Design review of an antibody Fv against a Shewanella YchJ family protein

Target, the YchJ family protein from Shewanella: MMNPNIDPTRPCPCCSLKTYNDCCQPLHLGVKALNPEQLMRSRFSAFYLGLFAYLIDTHHKNYLFDLTQQTLSDGPQPHWLTLDVISSNVIGDQGTVTFQAWFRDNKSNALDAIHEYSNFIKENGRWYYTDGVQKDPVYPKRNALCVCGSSKKFKQCCL

Starting Fv: VH: QVQLVQSGAEVKKPGSSVKVSCKASGGTFSTYAISWVRQAPGQGLEWMGRIFPLDGTTNYAQKFQGRVTITADKSTSTAYMELSSLRSEDTAVYYCARLEYDIYSLLLLKHYWGQGTLVTVSS VL: DIQMTQSPSSVSASVGDRVTITCRASQGIDTALAWYQQTPGKAPKLLIYAASSLYSGVPSRFSGSGSGTDFTLTISSLQPEDFATYYCQQYYSTERTFGPGTKVDIK

A model of the two together, with the target as the first chain:
Amino acid sequence: MMNPNIDPTRPCPCCSLKTYNDCCQPLHLGVKALNPEQLMRSRFSAFYLGLFAYLIDTHHKNYLFDLTQQTLSDGPQPHWLTLDVISSNVIGDQGTVTFQAWFRDNKSNALDAIHEYSNFIKENGRWYYTDGVQKDPVYPKRNALCVCGSSKKFKQCCL
Amino acid sequence: QVQLVQSGAEVKKPGSSVKVSCKASGGTFSTYAISWVRQAPGQGLEWMGRIFPLDGTTNYAQKFQGRVTITADKSTSTAYMELSSLRSEDTAVYYCARLEYDIYSLLLLKHYWGQGTLVTVSS
Amino acid sequence: DIQMTQSPSSVSASVGDRVTITCRASQGIDTALAWYQQTPGKAPKLLIYAASSLYSGVPSRFSGSGSGTDFTLTISSLQPEDFATYYCQQYYSTERTFGPGTKVDIK
């Protein structure tokens, strides 16, 4: 069930600079992603908003094994911050997206990132996430904008 | 790091039952399914069934339906496999196994096995 | 249930050899296939899932291919630690089934 308390005019969690209702919300309501980047952004927004059924529905069935939405809802919940999409590519029915998803560990409150090269496939006209390869985080320089979305310099905010 | 630690070897008589335990540590026990796989001496692997500890849902291979019962105790982070009406051909190493997904890597797969439990059925 | 077969049942090979193992399903299983490695006295280890995706930490000399009913595991250059028994497993159906195994022995 979608959370009825989500403000559709909020900035989209995927950091596209659009509002939720003009960005990821249509995909969460059933509109098919046009490409792997759009799917990746919508999946990050789903992690951020706790839309676990969407994450199961957009994960390819042969990569799910025993994963269920209940598994996700009962598991650890990182404090998600921002998404930085670095690059994407599509060749036929295969696609990739490289990104950094910033979060704070819910136990230590330490700043960290998922830096990932993610794979996607299109089946029957729908894009699905499959798997990915982790990379080391690339932290912003001290004087660059902070990854928390505050518009402060990194050294004065989350460093 | 997740570990699956199984109970020790057992010797059983035909017609009896055995209950093997599988204790999980280092992860979230109730979140992911636990599967049971056995291997008779010199033979291949045989999937027996699984349990989802969260709601207790089980699935069994048809070969073992009616003889196997898989349970989980969330308070002790332990799964159990009980096999009844034992026969000599049930002599095998019994393994538990678990697939987990790490949310701190956006669902990268982790796969774990217990060390195995030898059950010998002899008269 | 979905029956799995493997060929060959065993192979003798030398370090550096290319080894190819096949697995066949009794009905279509899409790409819902895993490969496991087992050394004597130890639990199996996952090598490949989704027919062709390498599990984390598995050396790149291992590769998998196939879909539908016919699948292949290839070891491009056999190493001493690769002498083991290899099992395919389908996870298309709720009742998982393994192949009978292929033993790779030192020549």

The site has a hydrophobic patch formed by target F47, W80, F99 and I114, with polar E116 and Q134 at its edge, and a stretch of helix and loop from target K61 to D74. Heavy-chain CDR3 covers the patch and reaches that stretch, which the other heavy-chain loops and the light chain also engage. Numbering is sequential along each chain. All structures here are models, and every effect on binding is predicted from them rather than measured.

Round 1 tries heavy-chain T31I+L106F. T31 rests on target T71 and makes a backbone hydrogen bond to it, while L106 sits in the hydrophobic patch. The pair ranks worse than the start. The variant cannot be placed reliably, so contacts do not explain the result.

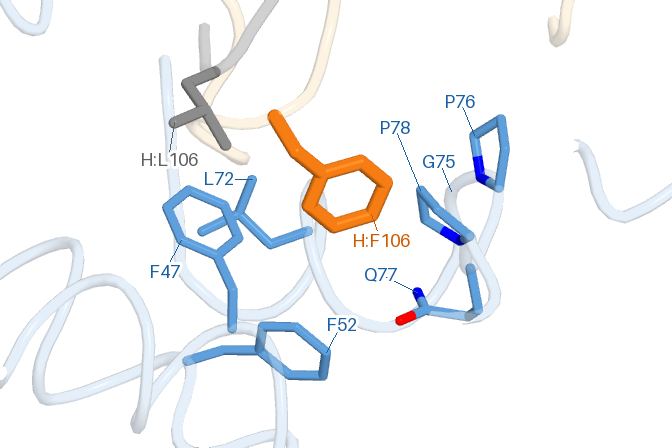
Heavy-chain L106F laid onto the earlier pose near target F47, L72 and P78, with the old side chain gray, the new one orange and the target's residues blue. Throughout, dashed lines are the polar contacts of just the one model drawn; the text follows the consensus of the predictions, so the two can differ.

Round 2 combines heavy-chain L99R + light-chain D30E. L99 touches target F65; D30 forms a salt bridge with target K61, hydrogen-bonds to N62 and lies near the like charge of E123. The result is a predicted loss, with no dependable pose. Putting a charge against a phenyl ring may be costly, but the two mutations cannot be separated.

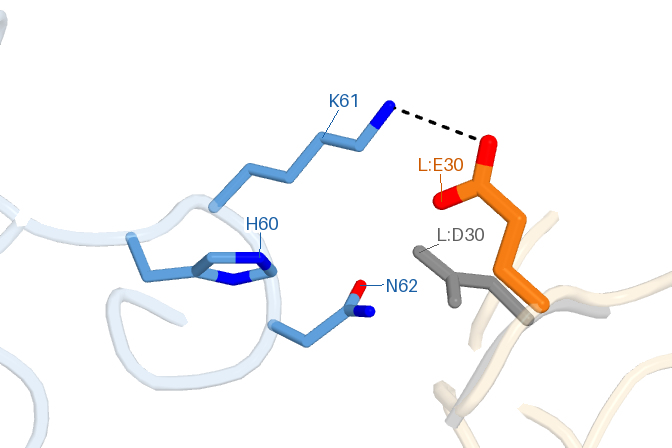
Light-chain D30E beside target H60, K61 and N62.

Round 3 makes heavy-chain D55L+S105G. D55 has no consistent partner, and S105 lies against target Q134, bonding to it through its backbone. This variant ranks far worse, and its placement is uncertain. Glycine could loosen the CDR3 loop, though that is only an inference.

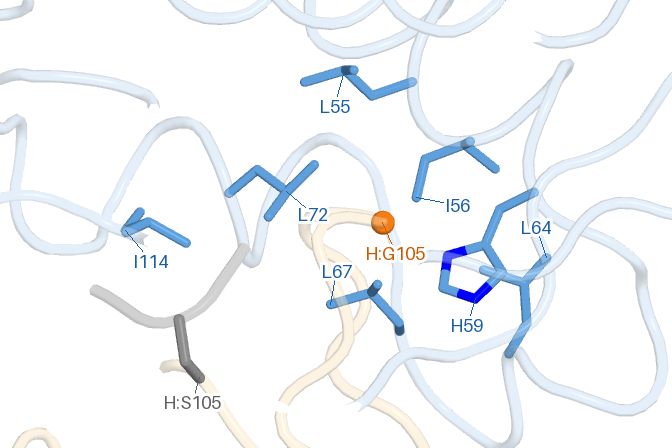
Heavy-chain S105G laid onto the earlier pose, with target L64, L67, L72 and I114.

Round 4 introduces heavy-chain L108N+L109I. L108 contacts target G132 and Q134, and L109 contacts target F65. A predicted gain makes this the best design so far, and both mutations carry forward. N108 hydrogen-bonds to target E116 and the G132 backbone, while I109 stays on F65. Heavy-chain Y101 adds a bond to the target F65 backbone, and light-chain D30 loses its bond to target N62. An amide probably suits this polar edge better than leucine, although I109 may contribute.

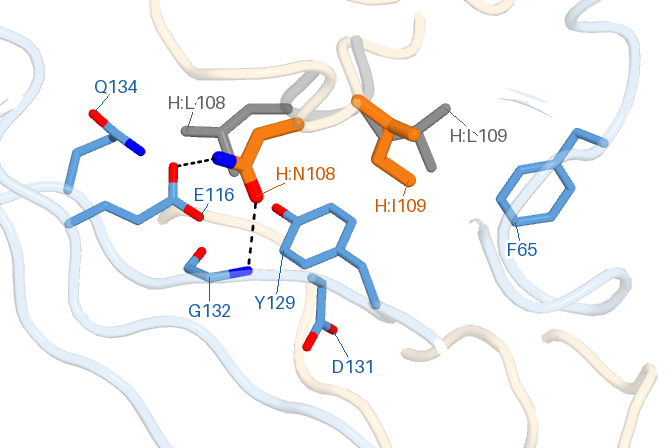
Heavy-chain L108N+L109I with target F65, E116, G132 and Q134.

Round 5 tests heavy-chain F29Y+L54I. F29 makes no lasting contact, while L54 lies on target Q70 and D74. The design ranks far better, and both mutations are kept. Y29 meets target K107 and hydrogen-bonds to it, and I54 retains D74. Heavy-chain F52 moves from target D66 to T71, and heavy-chain D55 bonds to T71 while nearing the like charge of D74. The added hydroxyl, the resettled CDR2 or both could be responsible.

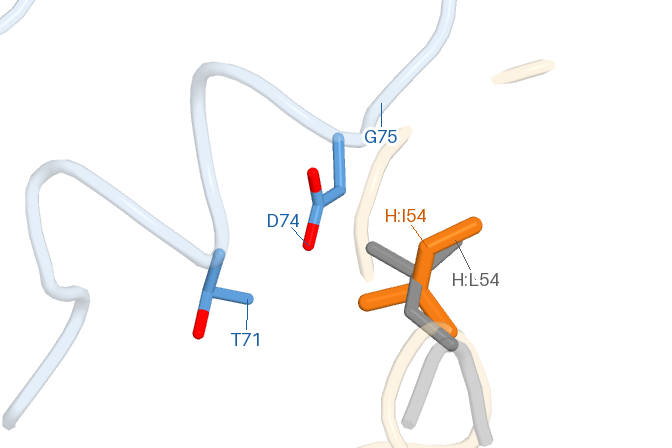
Heavy-chain L54I near target T71, D74 and G75, with the old binder laid onto the new pose.

Round 6 applies heavy-chain Y29L+S105G, replacing residues that touch target K107 and Q134, respectively. It ranks worse than the best design so far. L29 finds no regular partner, G105 only grazes the target, and the CDR2 contacts made with target T71 in round 5 disappear. Both new residues lack a hydroxyl and offer less surface, which may explain the loss.

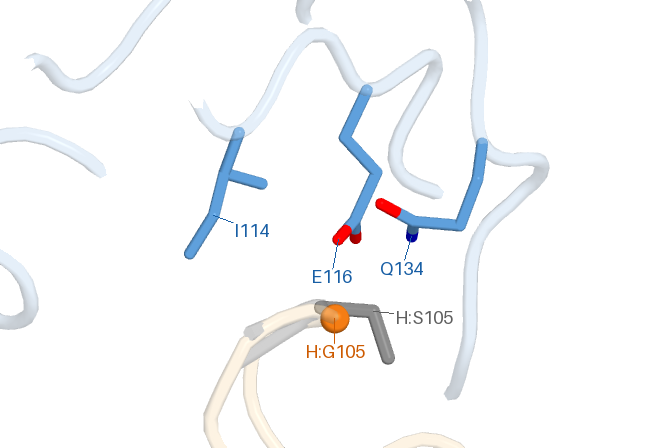
Heavy-chain S105G with target I114, E116 and Q134.

Round 7 tries heavy-chain S30L+Y101L. S30 brushes target P76; Y101 lies against target L64, F65 and L67 and hydrogen-bonds to the backbone there. The outcome is a predicted loss. L30 makes no stable contact, and L101 keeps L64 and L67 but no hydrogen bonds. This exposed backbone seems to prefer a side chain that combines a greasy face with a polar tip.

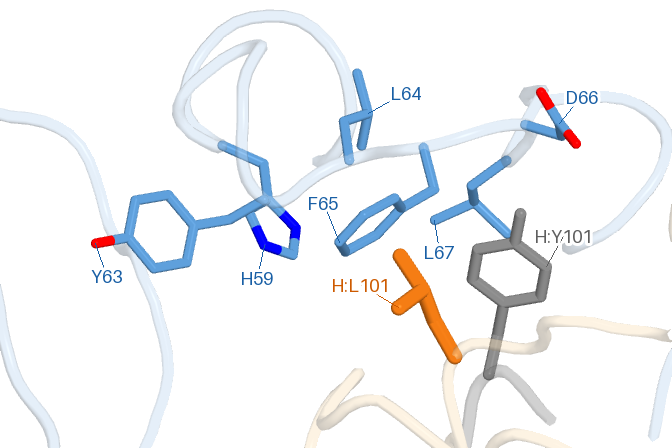
Heavy-chain Y101L beside target L64, F65 and L67.

Round 8 makes heavy-chain I103L+Y104V. I103 touches target F47, P78 and W80, while Y104 touches target P78 and F103 and bonds to D105. Together they rank worse. L103 trades W80 for Q77, and V104 contacts F103 and I114 without the D105 bond. The altered shapes may fit the patch less well, but neither mutation is tested alone.

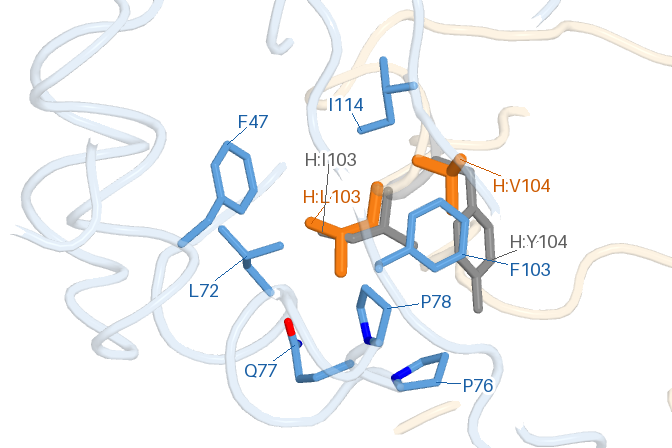
Heavy-chain I103L+Y104V with target F47, Q77, P78, F103 and I114.

Round 9 tests heavy-chain T31N+L107M. T31 rests on target T71, and L107 on target F47 and L72. A predicted loss follows. N31 only skims target Q70, and M107 keeps F47 but reaches toward L55 and I56 as the pose shifts. The longer methionine may seat the loop differently, at the expense of contacts around target T71.

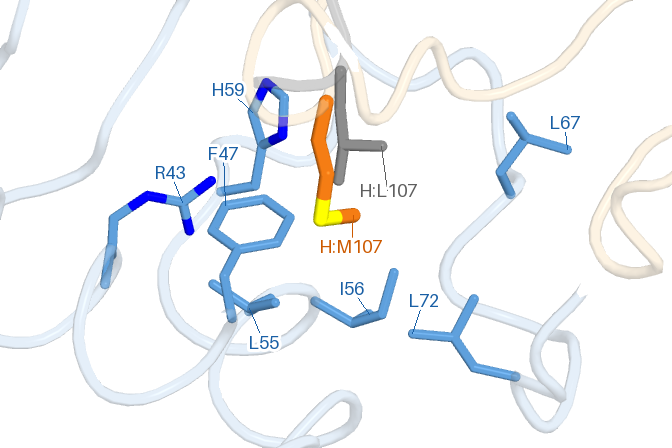
Heavy-chain L107M among target F47, L55, I56 and L72.

Round 10 pairs heavy-chain S30Y + light-chain T31N. The serine is just within reach of target P76, and the threonine hydrogen-bonds to target N62. The predicted loss is large. Y30 settles on target G75 and N31 preserves the N62 bond, so the local contacts do little to explain it. Heavy-chain F52 and D55 do lose target T71, perhaps because the bulky tyrosine displaces the neighbouring loop.

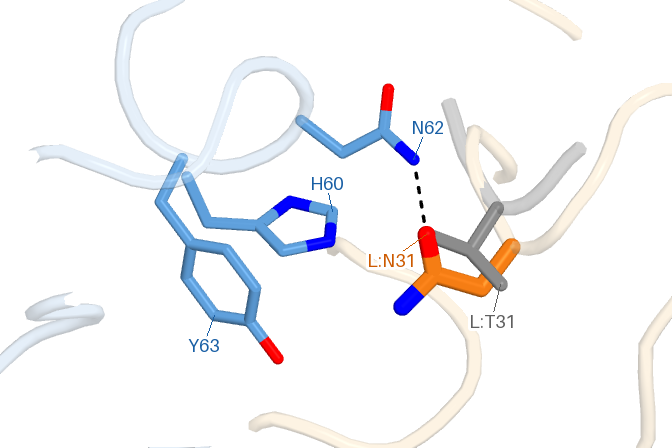
Light-chain T31N near target H60, N62 and Y63.

Round 11 combines heavy-chain L106I + light-chain S53Y. L106 contacts target M40, F47, F99 and I114, and S53 hydrogen-bonds to target Y63. The variant ranks far worse and yields no trustworthy pose. A beta-branched residue might fit the patch poorly, or tyrosine might crowd Y63.

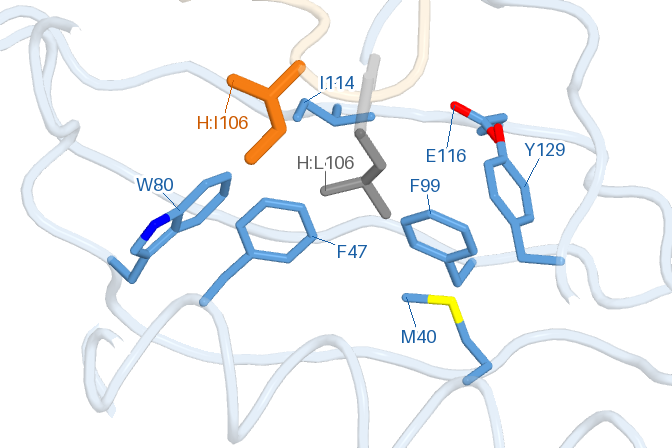
Heavy-chain L106I with target M40, F47, W80, F99 and I114.

Round 12 tries heavy-chain Y104T+L106F. Y104 touches target P78 and F103 and bonds to D105, while L106 lies among target M40, F47, F99 and I114. The pair ranks better and joins the best design so far. T104 keeps only F103, but F106 adds target F44, W80, A101 and Y129 to the leucine's partners. Heavy-chain Y29 also gains target Q77, P78 and a bond to D105. The ring plausibly fills the aromatic pocket more completely. L106F is also part of the loss in round 1, so its companion mutation or the surrounding design evidently matters.

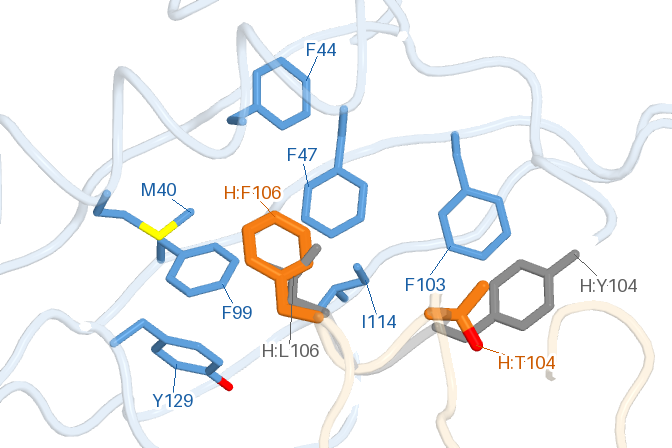
Heavy-chain Y104T+L106F with target M40, F44, F47, F99, F103 and Y129.

Round 13 makes heavy-chain D55L + light-chain R96K. D55 now has no persistent contact, and R96 forms a salt bridge with target D66. The ranking is essentially unchanged, and neither mutation is kept. L55 lies against target Q70, T71 and D74, and K96 maintains the bridge. Lysine appears able to supply the charge, while the extra packing brings no evident benefit. This also casts more suspicion on S105G in round 3.

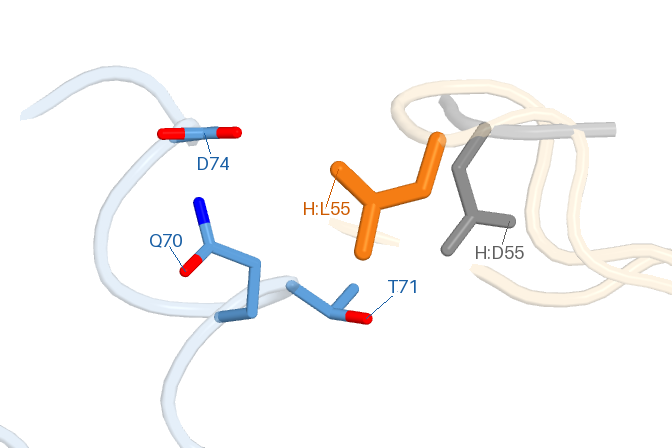
Heavy-chain D55L beside target Q70, T71 and D74.

Round 14 tests heavy-chain N108T + light-chain Y91L. N108 bonds to target E116, Y129 and the G132 backbone and touches D131; Y91 contacts target N62 and F65 and bonds to the N62 backbone. The result is a large predicted loss. T108 gives up E116 and D131, and L91 retains only F65. Lost hydrogen bonds on either chain could account for it.

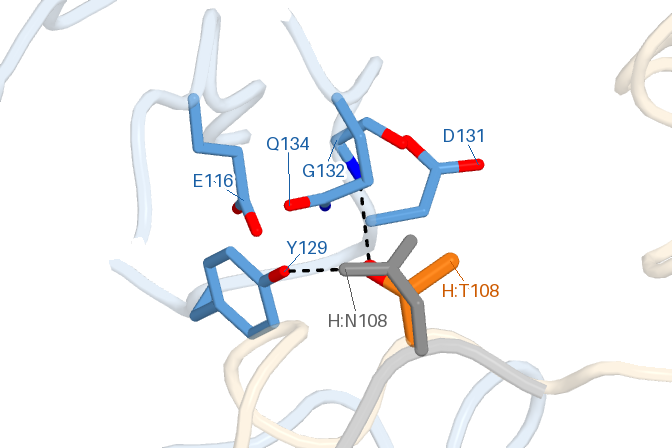
Heavy-chain N108T with target E116, Y129, D131 and G132.

Round 15 combines heavy-chain N108T + light-chain A32L. N108 has the same polar partners, and A32 only grazes target N62. This design ranks far worse. L32 now presses against N62, while T108 again misses target E116. The repeat suggests that threonine is too short to span the asparagine's partners, although both rounds also disturb the light chain around target N62.

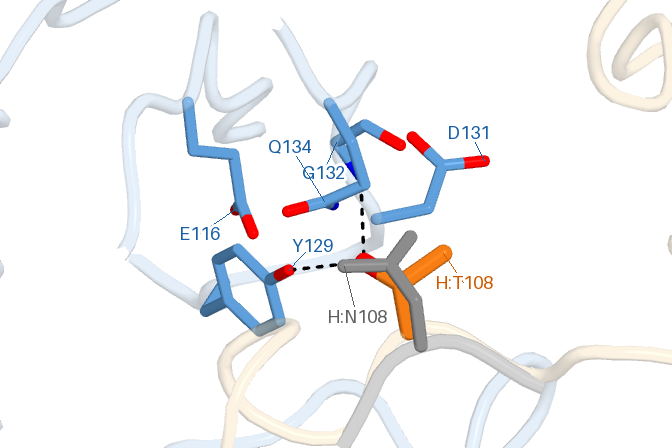
Heavy-chain N108T near target E116, Y129, G132 and Q134.

Round 16 introduces heavy-chain F52M+S105R. F52 spans target D66 and T71, and S105 touches target Q134. The variant ranks about level with the best design so far and is not adopted. M52 keeps T71 and R105 keeps Q134, while heavy-chain F106 loses target W80 and A101. Both mutated positions seem to tolerate a different side chain that preserves some packing.

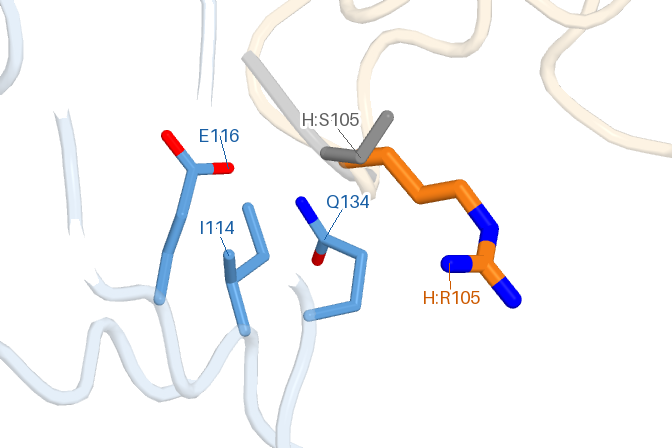
Heavy-chain S105R with target I114, E116 and Q134.

The best design overall comes from round 12 and carries heavy-chain F29Y+L54I+Y104T+L106F+L108N+L109I with an unchanged light chain. It ranks far better than the start, and its interface is modelled with confidence.

Final Fv: VH: QVQLVQSGAEVKKPGSSVKVSCKASGGTYSTYAISWVRQAPGQGLEWMGRIFPIDGTTNYAQKFQGRVTITADKSTSTAYMELSSLRSEDTAVYYCARLEYDITSFLNIKHYWGQGTLVTVSS VL: DIQMTQSPSSVSASVGDRVTITCRASQGIDTALAWYQQTPGKAPKLLIYAASSLYSGVPSRFSGSGSGTDFTLTISSLQPEDFATYYCQQYYSTERTFGPGTKVDIK

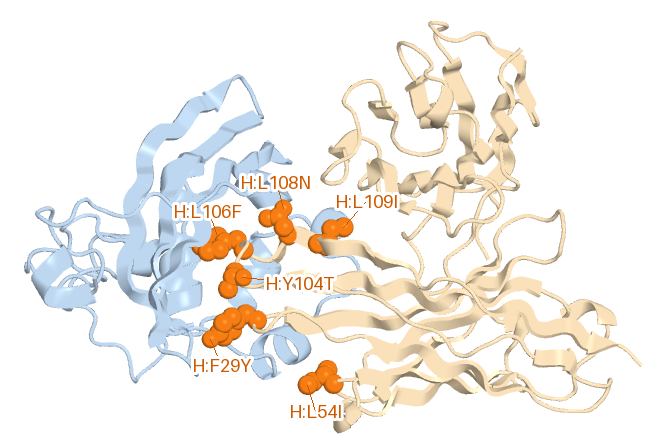
The final complex, with the target pale blue, the binder pale orange and the side chains that differ from the start as orange spheres.

The predictions favor a heavy-chain CDR3 that is hydrophobic at its centre and polar at its edges. Heavy-chain F106 fills the pocket around target F47, W80 and F99, with heavy-chain I103 and L107 covering target F47 and L72, and a small threonine suffices at heavy-chain 104 alongside F106. At the edges, heavy-chain N108 offers an amide to target E116, Y129 and G132, and heavy-chain Y101 bonds to the target L64 backbone. Further out, the favored design places heavy-chain Y29 by target P78 and D105, heavy-chain I54 by target T71 and D74, light-chain Y91 on target N62, and positive charges at heavy-chain 50 and light-chain 96 against target D66.

The predictions disfavor glycine at heavy-chain 105, threonine at 108, isoleucine at 106 and methionine at 107, as well as leucine in place of the hydrogen-bonding tyrosines. Added bulk at heavy-chain 30 or at light-chain 32 and 53 also accompanies predicted losses. Because every mutation is tested as part of a pair, each of these preferences remains an inference.